Mutating a minibinder against a Flavobacterium PadR family regulator

The target is a PadR family transcriptional regulator from Flavobacterium.

Target sequence: MKPEEIISWIFLALGISSKNEAVGYERISQIADGINHAIPTHKEIQFSINWLISKNLVSKNDKKYSLSENGKILFSKSEIKSQILLSLWKELEHEIKLLNSDIA

Starting binder sequence: SRERALLRAYARFIEELRAGASAGELRPLVRDVAEAFYRVAERSRNRELREYAAYYHGAVRRRLDRGELTLEQLDAYAYVMEYQVGLVLASQ

Co-folded model of the target and the binder:
Amino acid sequence: MKPEEIISWIFLALGISSKNEAVGYERISQIADGINHAIPTHKEIQFSINWLISKNLVSKNDKKYSLSENGKILFSKSEIKSQILLSLWKELEHEIKLLNSDIA
Amino acid sequence: SRERALLRAYARFIEELRAGASAGELRPLVRDVAEAFYRVAERSRNRELREYAAYYHGAVRRRLDRGELTLEQLDAYAYVMEYQVGLVLASQ
Repeated sequence: MKPEEIISWIFLALGISSKNEAVGYERISQIADGINHAIPTHKEIQFSINWLISKNLVSKNDKKYSLSENGKILFSKSEIKSQILLSLWKELEHEIKLLNSDIA
Repeated sequence: SRERALLRAYARFIEELRAGASAGELRPLVRDVAEAFYRVAERSRNRELREYAAYYHGAVRRRLDRGELTLEQLDAYAYVMEYQVGLVLASQ
């Protein structure tokens, strides 16, 4: 998988699982597996979380993660456009590619 | 409609999971959900999404055929499926 596809996968997992409270690494991994039927590697999760924090889309507090205000805005923007979870994943990937190209 | 069939399959799976059904009892229900989900997803006009939906459906079937889905994985599927149902309802 390309980096942006991985990041969007982990962002989707976090966005779904952290609506009520911040969640830890294990929960992110479990929900990511529920989305893609594949357990993400530790590297995939850490890389994605670090990138998302660097873009102010994810907040970390005491080993727990949630969407920042900007992350919630991006997630909701993509949610409105999507009726299928896989379409939501692709829409998030598109948004992440746009943010990544601004850096490059 | 295919979407209504998907919602019914999700509801049945969630009901049985909450009722404490075993992994053996839940696996056929997850199969039903996976097939209903594939039927909705295969209608996408985006070729990449159609190809991915076929991959996703195949991955679920392989896990089911091998008896590999644990209660923890089924719980995660239920959580994701419940979100999927909510996404459909919000789009109406």

All structures and binding outcomes here come from computation rather than experiment.

The first design places E72S in the binder's fourth helix, and predicted affinity increases relative to the starting sequence. E72 makes no lasting contact with the target, whereas S72 hydrogen bonds to target Q30 through both its side chain and its backbone. Elsewhere, binder Y55 comes to rest against target H37. Serine holds its hydroxyl close to the helix, and this short reach probably suits the neighboring glutamine better than a long, charged glutamate does. The E72S variant becomes the working design, on which further mutations are made.

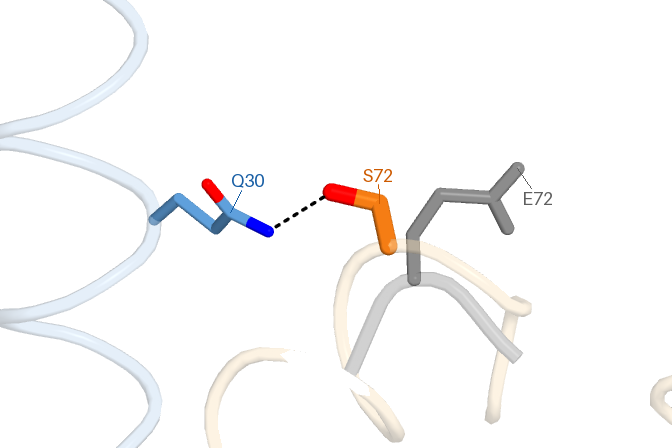
E72S beside target Q30, with the old side chain in gray, the new one in orange and target residues in blue. Throughout, dashed lines are the polar contacts of just the one model drawn; some don't hold up in repeat predictions, and the text doesn't count them.

Next to the working design, the A11E/L87M variant is predicted to bind worse. Position 11, in the binder's first helix, stays clear of the target with either residue. In the loop after the fourth helix, L87 lies against target I84, and the longer M87 reaches target Q83 as well. However, binder Q84 loses its packing with target I84, and S72 loses its backbone hydrogen bond. A contact gained in one place can come with losses in others, although this pair does not reveal which mutation is responsible. Neither is kept.

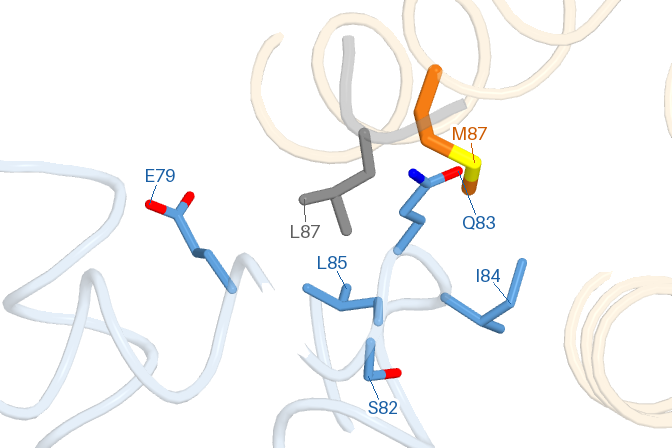
L87M with target E79 and S82 through L85.

Y77M is predicted to be strongly unfavorable for binding. Y77, on the fourth helix, packs against target G34 and H37 and hydrogen bonds to the histidine. Methionine retains only the packing with H37. Glycine has no side chain, so it leaves a stretch of helix that a flat ring can cover, while the tyrosine hydroxyl offers histidine a polar partner. The loss probably reflects methionine's inability to do both jobs, and Y77 stays.

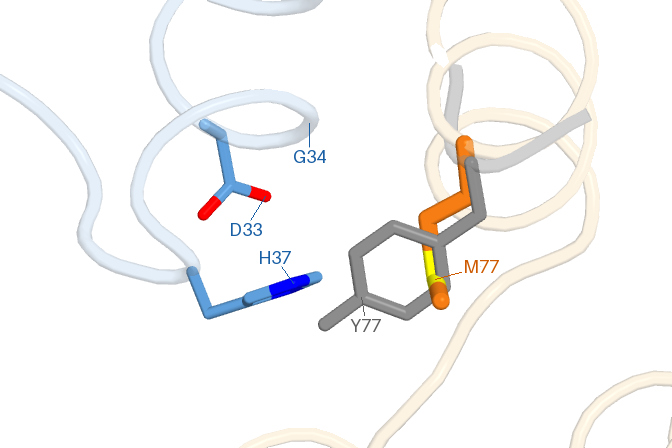
Y77M with target D33, G34 and H37.

For L49F/Y52D/S72K/Q73R, the predicted effect on binding is negative. On the third helix, F49 packs against target I84, which L49 only grazes, and D52 contacts target I84 in addition to the L86 that Y52 meets. On the fourth helix, K72 trades the hydrogen bonds to target Q30 for a salt bridge with target E26, and R73 turns a hydrogen bond to target D33 into a salt bridge. Binder Y55, Y79 and Q84 each lose a hydrogen bond to the target backbone. Exposed salt bridges often contribute little because water competes for the charges, and aspartate is a poor match for hydrophobic neighbors. Either factor may matter here, and the set is discarded.

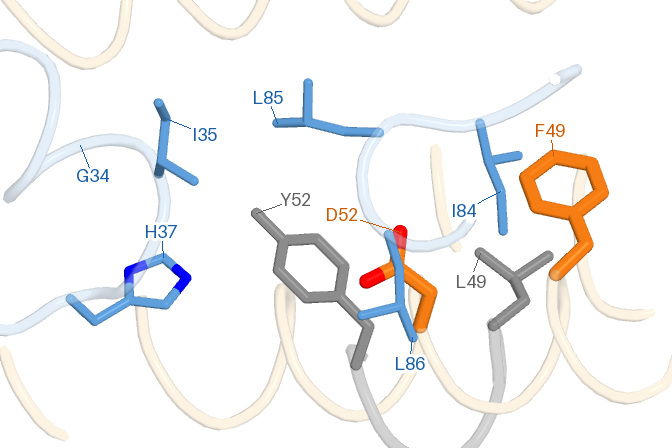
L49F and Y52D with target G34, I35, H37, I84, L85 and L86.

When E48D/Y77W/Y79I/V80I is examined, the result is a large predicted loss relative to the working design. Shortening E48 to aspartate breaks its salt bridge with target K90. W77 keeps none of the tyrosine's contacts with target G34 and H37. Y79 packs against target I16, S17 and I31 and hydrogen bonds to the I16 backbone, but I79 meets only I31. I80 does extend the packing of V80 from target G34 to I16 and I35. The blame cannot be apportioned, but the lost contacts at position 77 suggest that an aromatic ring alone is not enough there. The working design is unchanged.

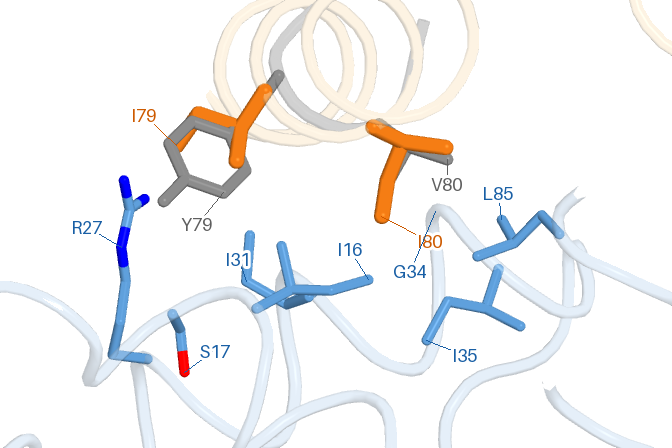
Y79I and V80I with target I16, S17, R27, I31, G34, I35 and L85.

With L87M alone, predicted binding comes out weaker than for the working design. Methionine adds target S82 and Q83 to the leucine's contact with I84. Meanwhile the S72 backbone bond to target Q30 disappears, as does the bond from binder Q84 to the backbone of target Q83. In this background, the longer side chain may be accommodated at some expense to the rest of the interface. Leucine is retained.

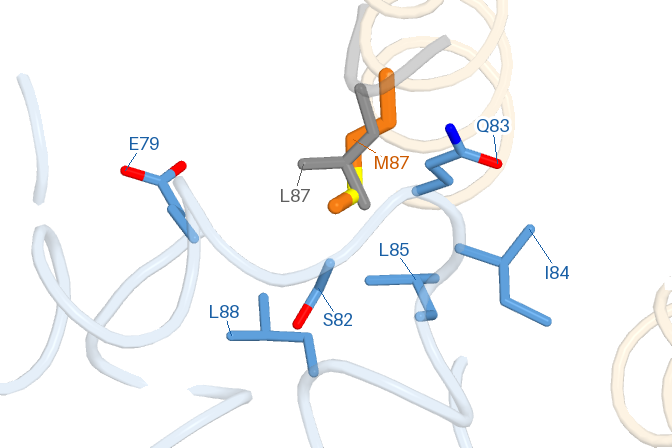
L87M with target E79, S82 through L85, and L88.

The binder variant N46Y/A76N shows a sharp decrease in predicted affinity. No reliable bound arrangement emerges, so new contacts cannot be described. In the working design, loop residue N46 is out of contact with the target, while A76 on the fourth helix sits against target Q30. Asparagine may be too large and polar for that close approach, though an effect of Y46 cannot be excluded. Both mutations are dropped.

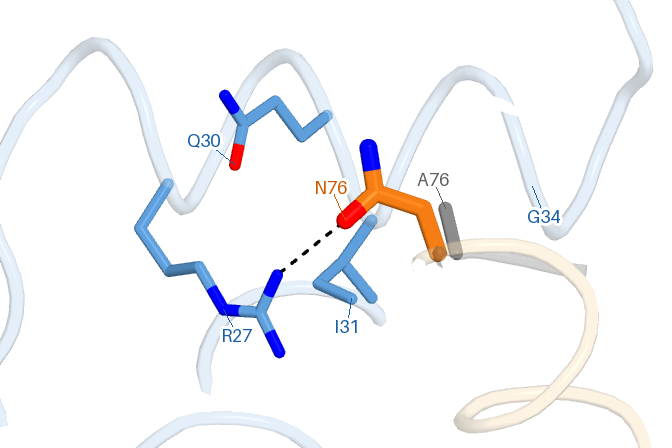
A76N with target R27, Q30, I31 and G34.

Compared with the working design, R63H/Y79M/Y83V/L87D is predicted to bind far worse. R63, on the third helix, forms a salt bridge with target D33 and packs against target H37; the shorter H63 loses the bridge and only brushes H37. M79 preserves the tyrosine's packing but not its hydrogen bond. Y83, on the fourth helix, lies among target I16, L85 and L88 and hydrogen bonds to target E79, whereas V83 scarcely reaches L85. D87 stays against target I84 and gains a bond to the L85 backbone. Losing both a charge pair and a large ring in a hydrophobic patch plausibly outweighs that gain, and nothing is carried forward.

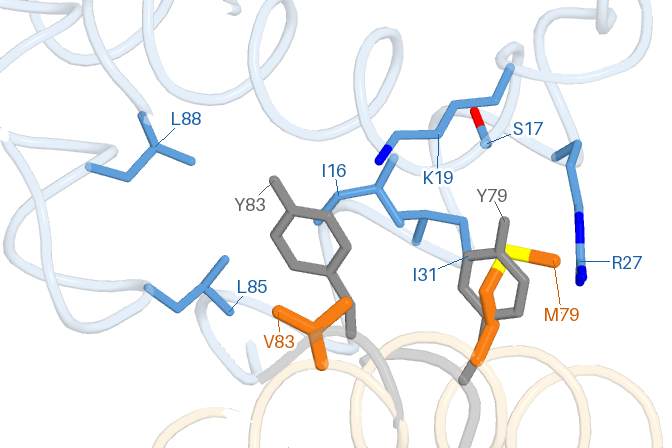
Y79M and Y83V with target I16, S17, K19, R27, I31, L85 and L88.

Y77K/Q84N is also expected to be strongly unfavorable for binding. K77 still hydrogen bonds to target H37 but gives up the packing against G34 and H37. Binder Q84, on the fourth helix, packs against target I84 and bonds to the backbone of target Q83 and L85; the shorter N84 engages only L85. Methionine at position 77 keeps some packing without the hydrogen bond, and lysine does the reverse, which suggests that the site needs both. N84 may share the blame, and the pair is set aside.

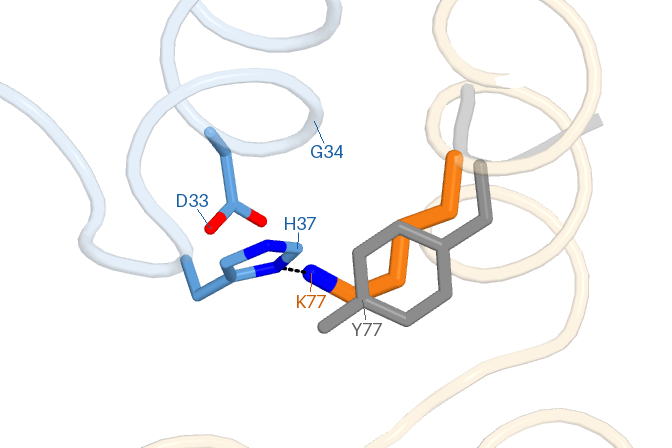
Y77K with target D33, G34 and H37.

For Y56F, the predicted binding outlook is negative. This third-helix residue packs against target H37 with or without its hydroxyl. Binder A76 and Y83 gain some packing, while binder Q84 loses its bond to the backbone of target Q83. The local contacts do not explain the decline, and the working design keeps Y56.

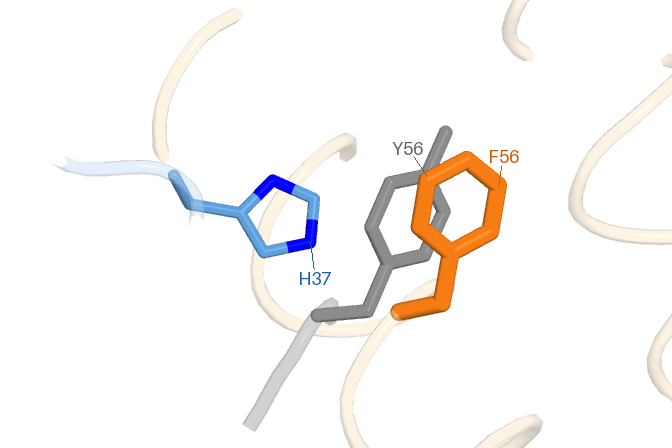
Y56F beside target H37.

Examining L17H/V88P gives a predicted gain in binding over the working design. Position 17, in the first helix, has no stable target contact before or after, and P88 gives up the faint contact between V88 and target Q83. Binder Y52 gains a hydrogen bond to the backbone of target I35, while binder Q84 and S91 lose contacts with target Q83. Proline restricts the backbone and might steady the loop, but the contacts offer no clear explanation. Both mutations join E72S in the working design.

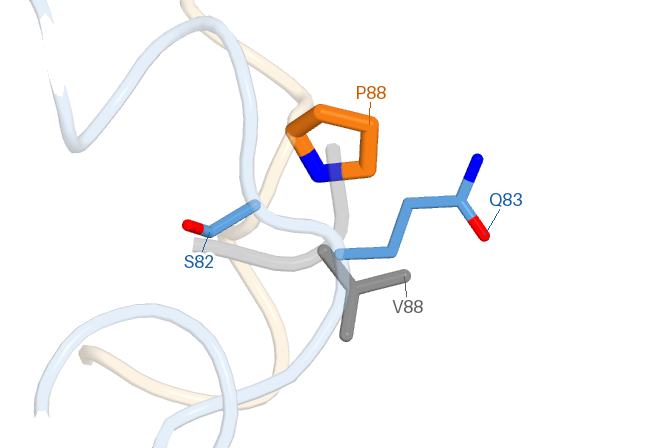
V88P near target S82 and Q83, with the old binder superimposed on the new pose.

With Y56F/R63Y, predicted binding comes out much weaker than for the working design. F56 no longer rests on target H37. Y63 makes no lasting contact, forfeiting the arginine's salt bridge to target D33, its packing against H37 and its bond to the H37 backbone. Since Y56F alone causes a smaller decline in the earlier background, the loss of arginine's charge and reach is the likelier main cause. The pair is not adopted.

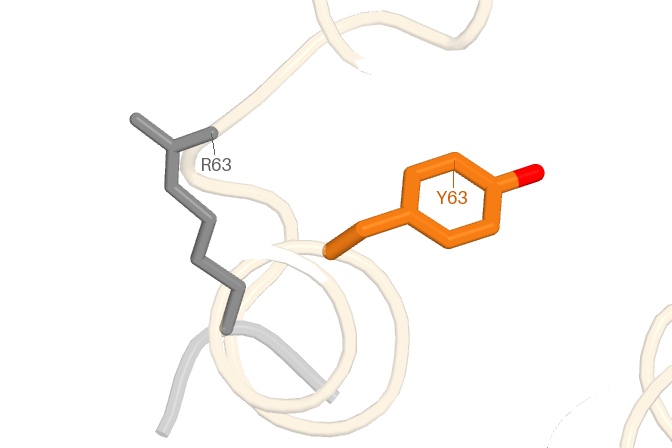
R63Y, with the old binder superimposed on the new pose and no target residue near enough to draw.

Variant S72H/A76H/Y79I/V80H has greatly decreased predicted affinity relative to the working design. It yields no dependable model of the complex. All the mutations lie on the fourth helix, where S72 bonds to target Q30, A76 packs against target Q30 and I31, Y79 covers target I16, S17 and I31, and V80 meets target G34 and I35. Replacing the small residues with histidines probably crowds a surface where the two helices approach closely. The working design stands.

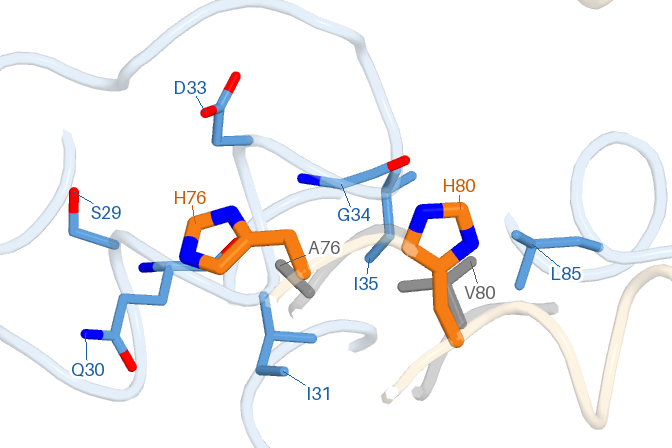
A76H and V80H with target S29, Q30, I31, D33, G34, I35 and L85.

Next to the working design, the Y56F/L71F/Y79T/L87M variant is predicted to bind better. F56 maintains the packing against target H37, and position 71 in the fourth helix remains out of contact. T79 gives up target I16 and S17 but keeps I31 and gains a hydrogen bond to target R27. M87 leaves target Q83 and now spreads across S82, I84, L85 and L88, a largely hydrophobic surface suited to its flexible side chain. Binder Y52 gains packing and a hydrogen bond with target H37, and Y83 reaches target F75, although S72 loses its backbone bond.

Y56F and L87M are each unfavorable alone in an earlier background, so their effects may depend on the surrounding sequence, or the other mutations may outweigh them. No single change can take the credit, and all four enter the working design.

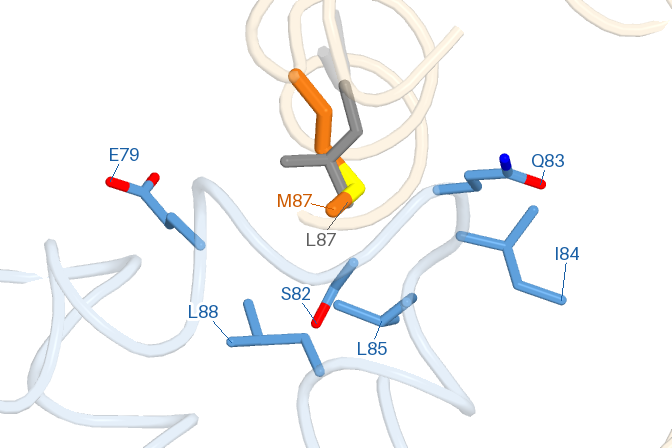
L87M with target E79, S82 through L85, and L88.

R63Y/S72E/T79Y/Q84N is predicted to be highly unfavorable for binding. The complex cannot be modelled with confidence. The mutations remove the side chains that link binder R63 to target D33 and H37, S72 to target Q30, T79 to target R27, and Q84 to target I84 and L85. E72 and Y79 both occur in the starting design, which does adopt a defined pose, so Y63 and N84 are the more likely culprits. None is kept.

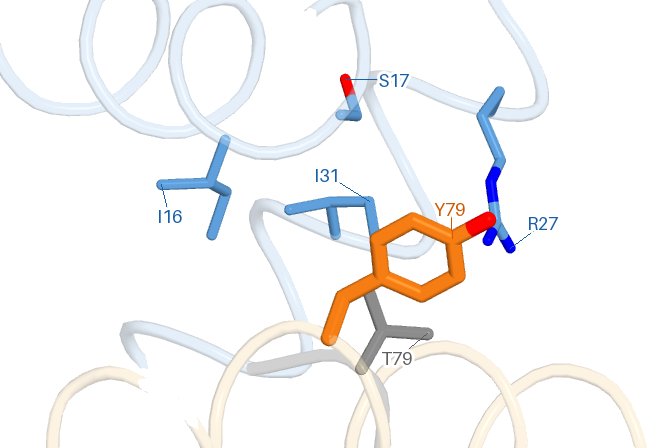
T79Y with target I16, S17, R27 and I31.

For L69G/L89E, the predicted outlook for binding is strongly negative. Neither loop leucine has a stable target contact. G69 has none either, while E89 comes to lie against target Q83. Farther away, binder Y52 loses its hydrogen bond to target H37, and R63 loses both its packing and its backbone bond there. The leucines may help support the binder's own shape, though the contacts do not establish this. The working design is again retained.

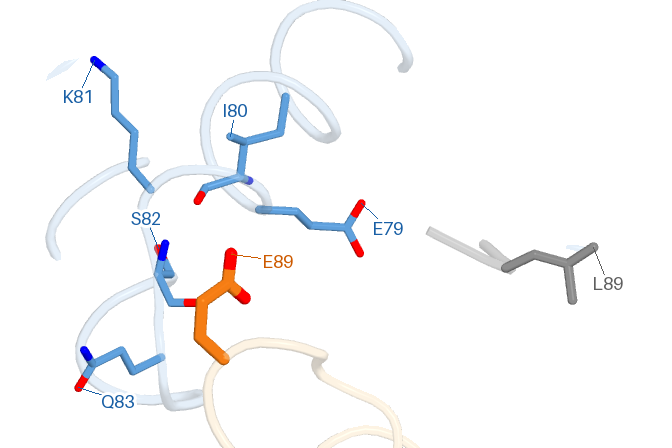
L89E with target E79 through Q83, the old binder superimposed on the new pose.

The best design overall therefore carries L17H/Y56F/L71F/E72S/Y79T/L87M/V88P. It is predicted to bind far better than the starting design, with a confidently modelled interface.

Final binder sequence: SRERALLRAYARFIEEHRAGASAGELRPLVRDVAEAFYRVAERSRNRELREYAAYFHGAVRRRLDRGELTFSQLDAYATVMEYQVGMPLASQ

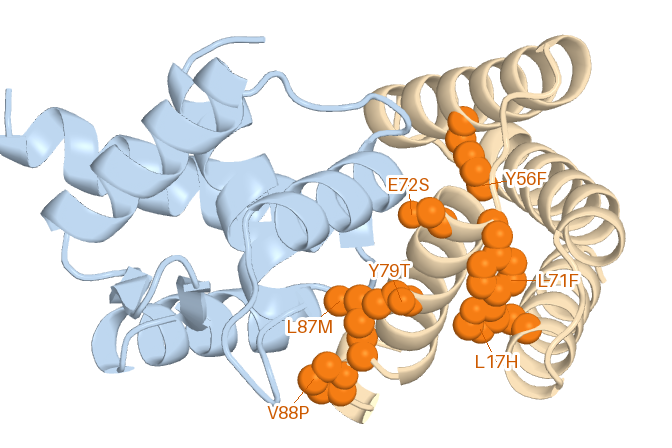
The final complex, with the target in pale blue, the binder in pale orange and side chains that differ from the start as orange spheres.

The predictions favor a binder that surrounds target H37, here with Y52, Y55, F56, A59, R63 and Y77. The clearest preference is for tyrosine at 77, which combines flat packing over target G34 with a hydrogen bond to H37. Position 63 appears to need arginine's length and charge to reach target D33. Along the target helix from R27 to I35, compact residues are favored: serine at 72 for Q30, alanine at 76 and valine at 80 for close packing, and a threonine at 79 that can bond to R27. Binder D75 and E48 supply salt bridges to target R27 and K90.

The hydrophobic patch formed by target I16, F75, I84, L85, L86 and L88 is served by binder L49, Y52, Y83 and, in the final context, M87. Y83 also bonds to target E79, and binder Q84 reaches the target L85 backbone. The predictions argue against replacing Y77 or R63 and, on the weaker evidence of combined mutations, against bulky polar residues at 76 and 80, shorter side chains at 83 and 84, and replacing the loop leucines at 69 and 89 together.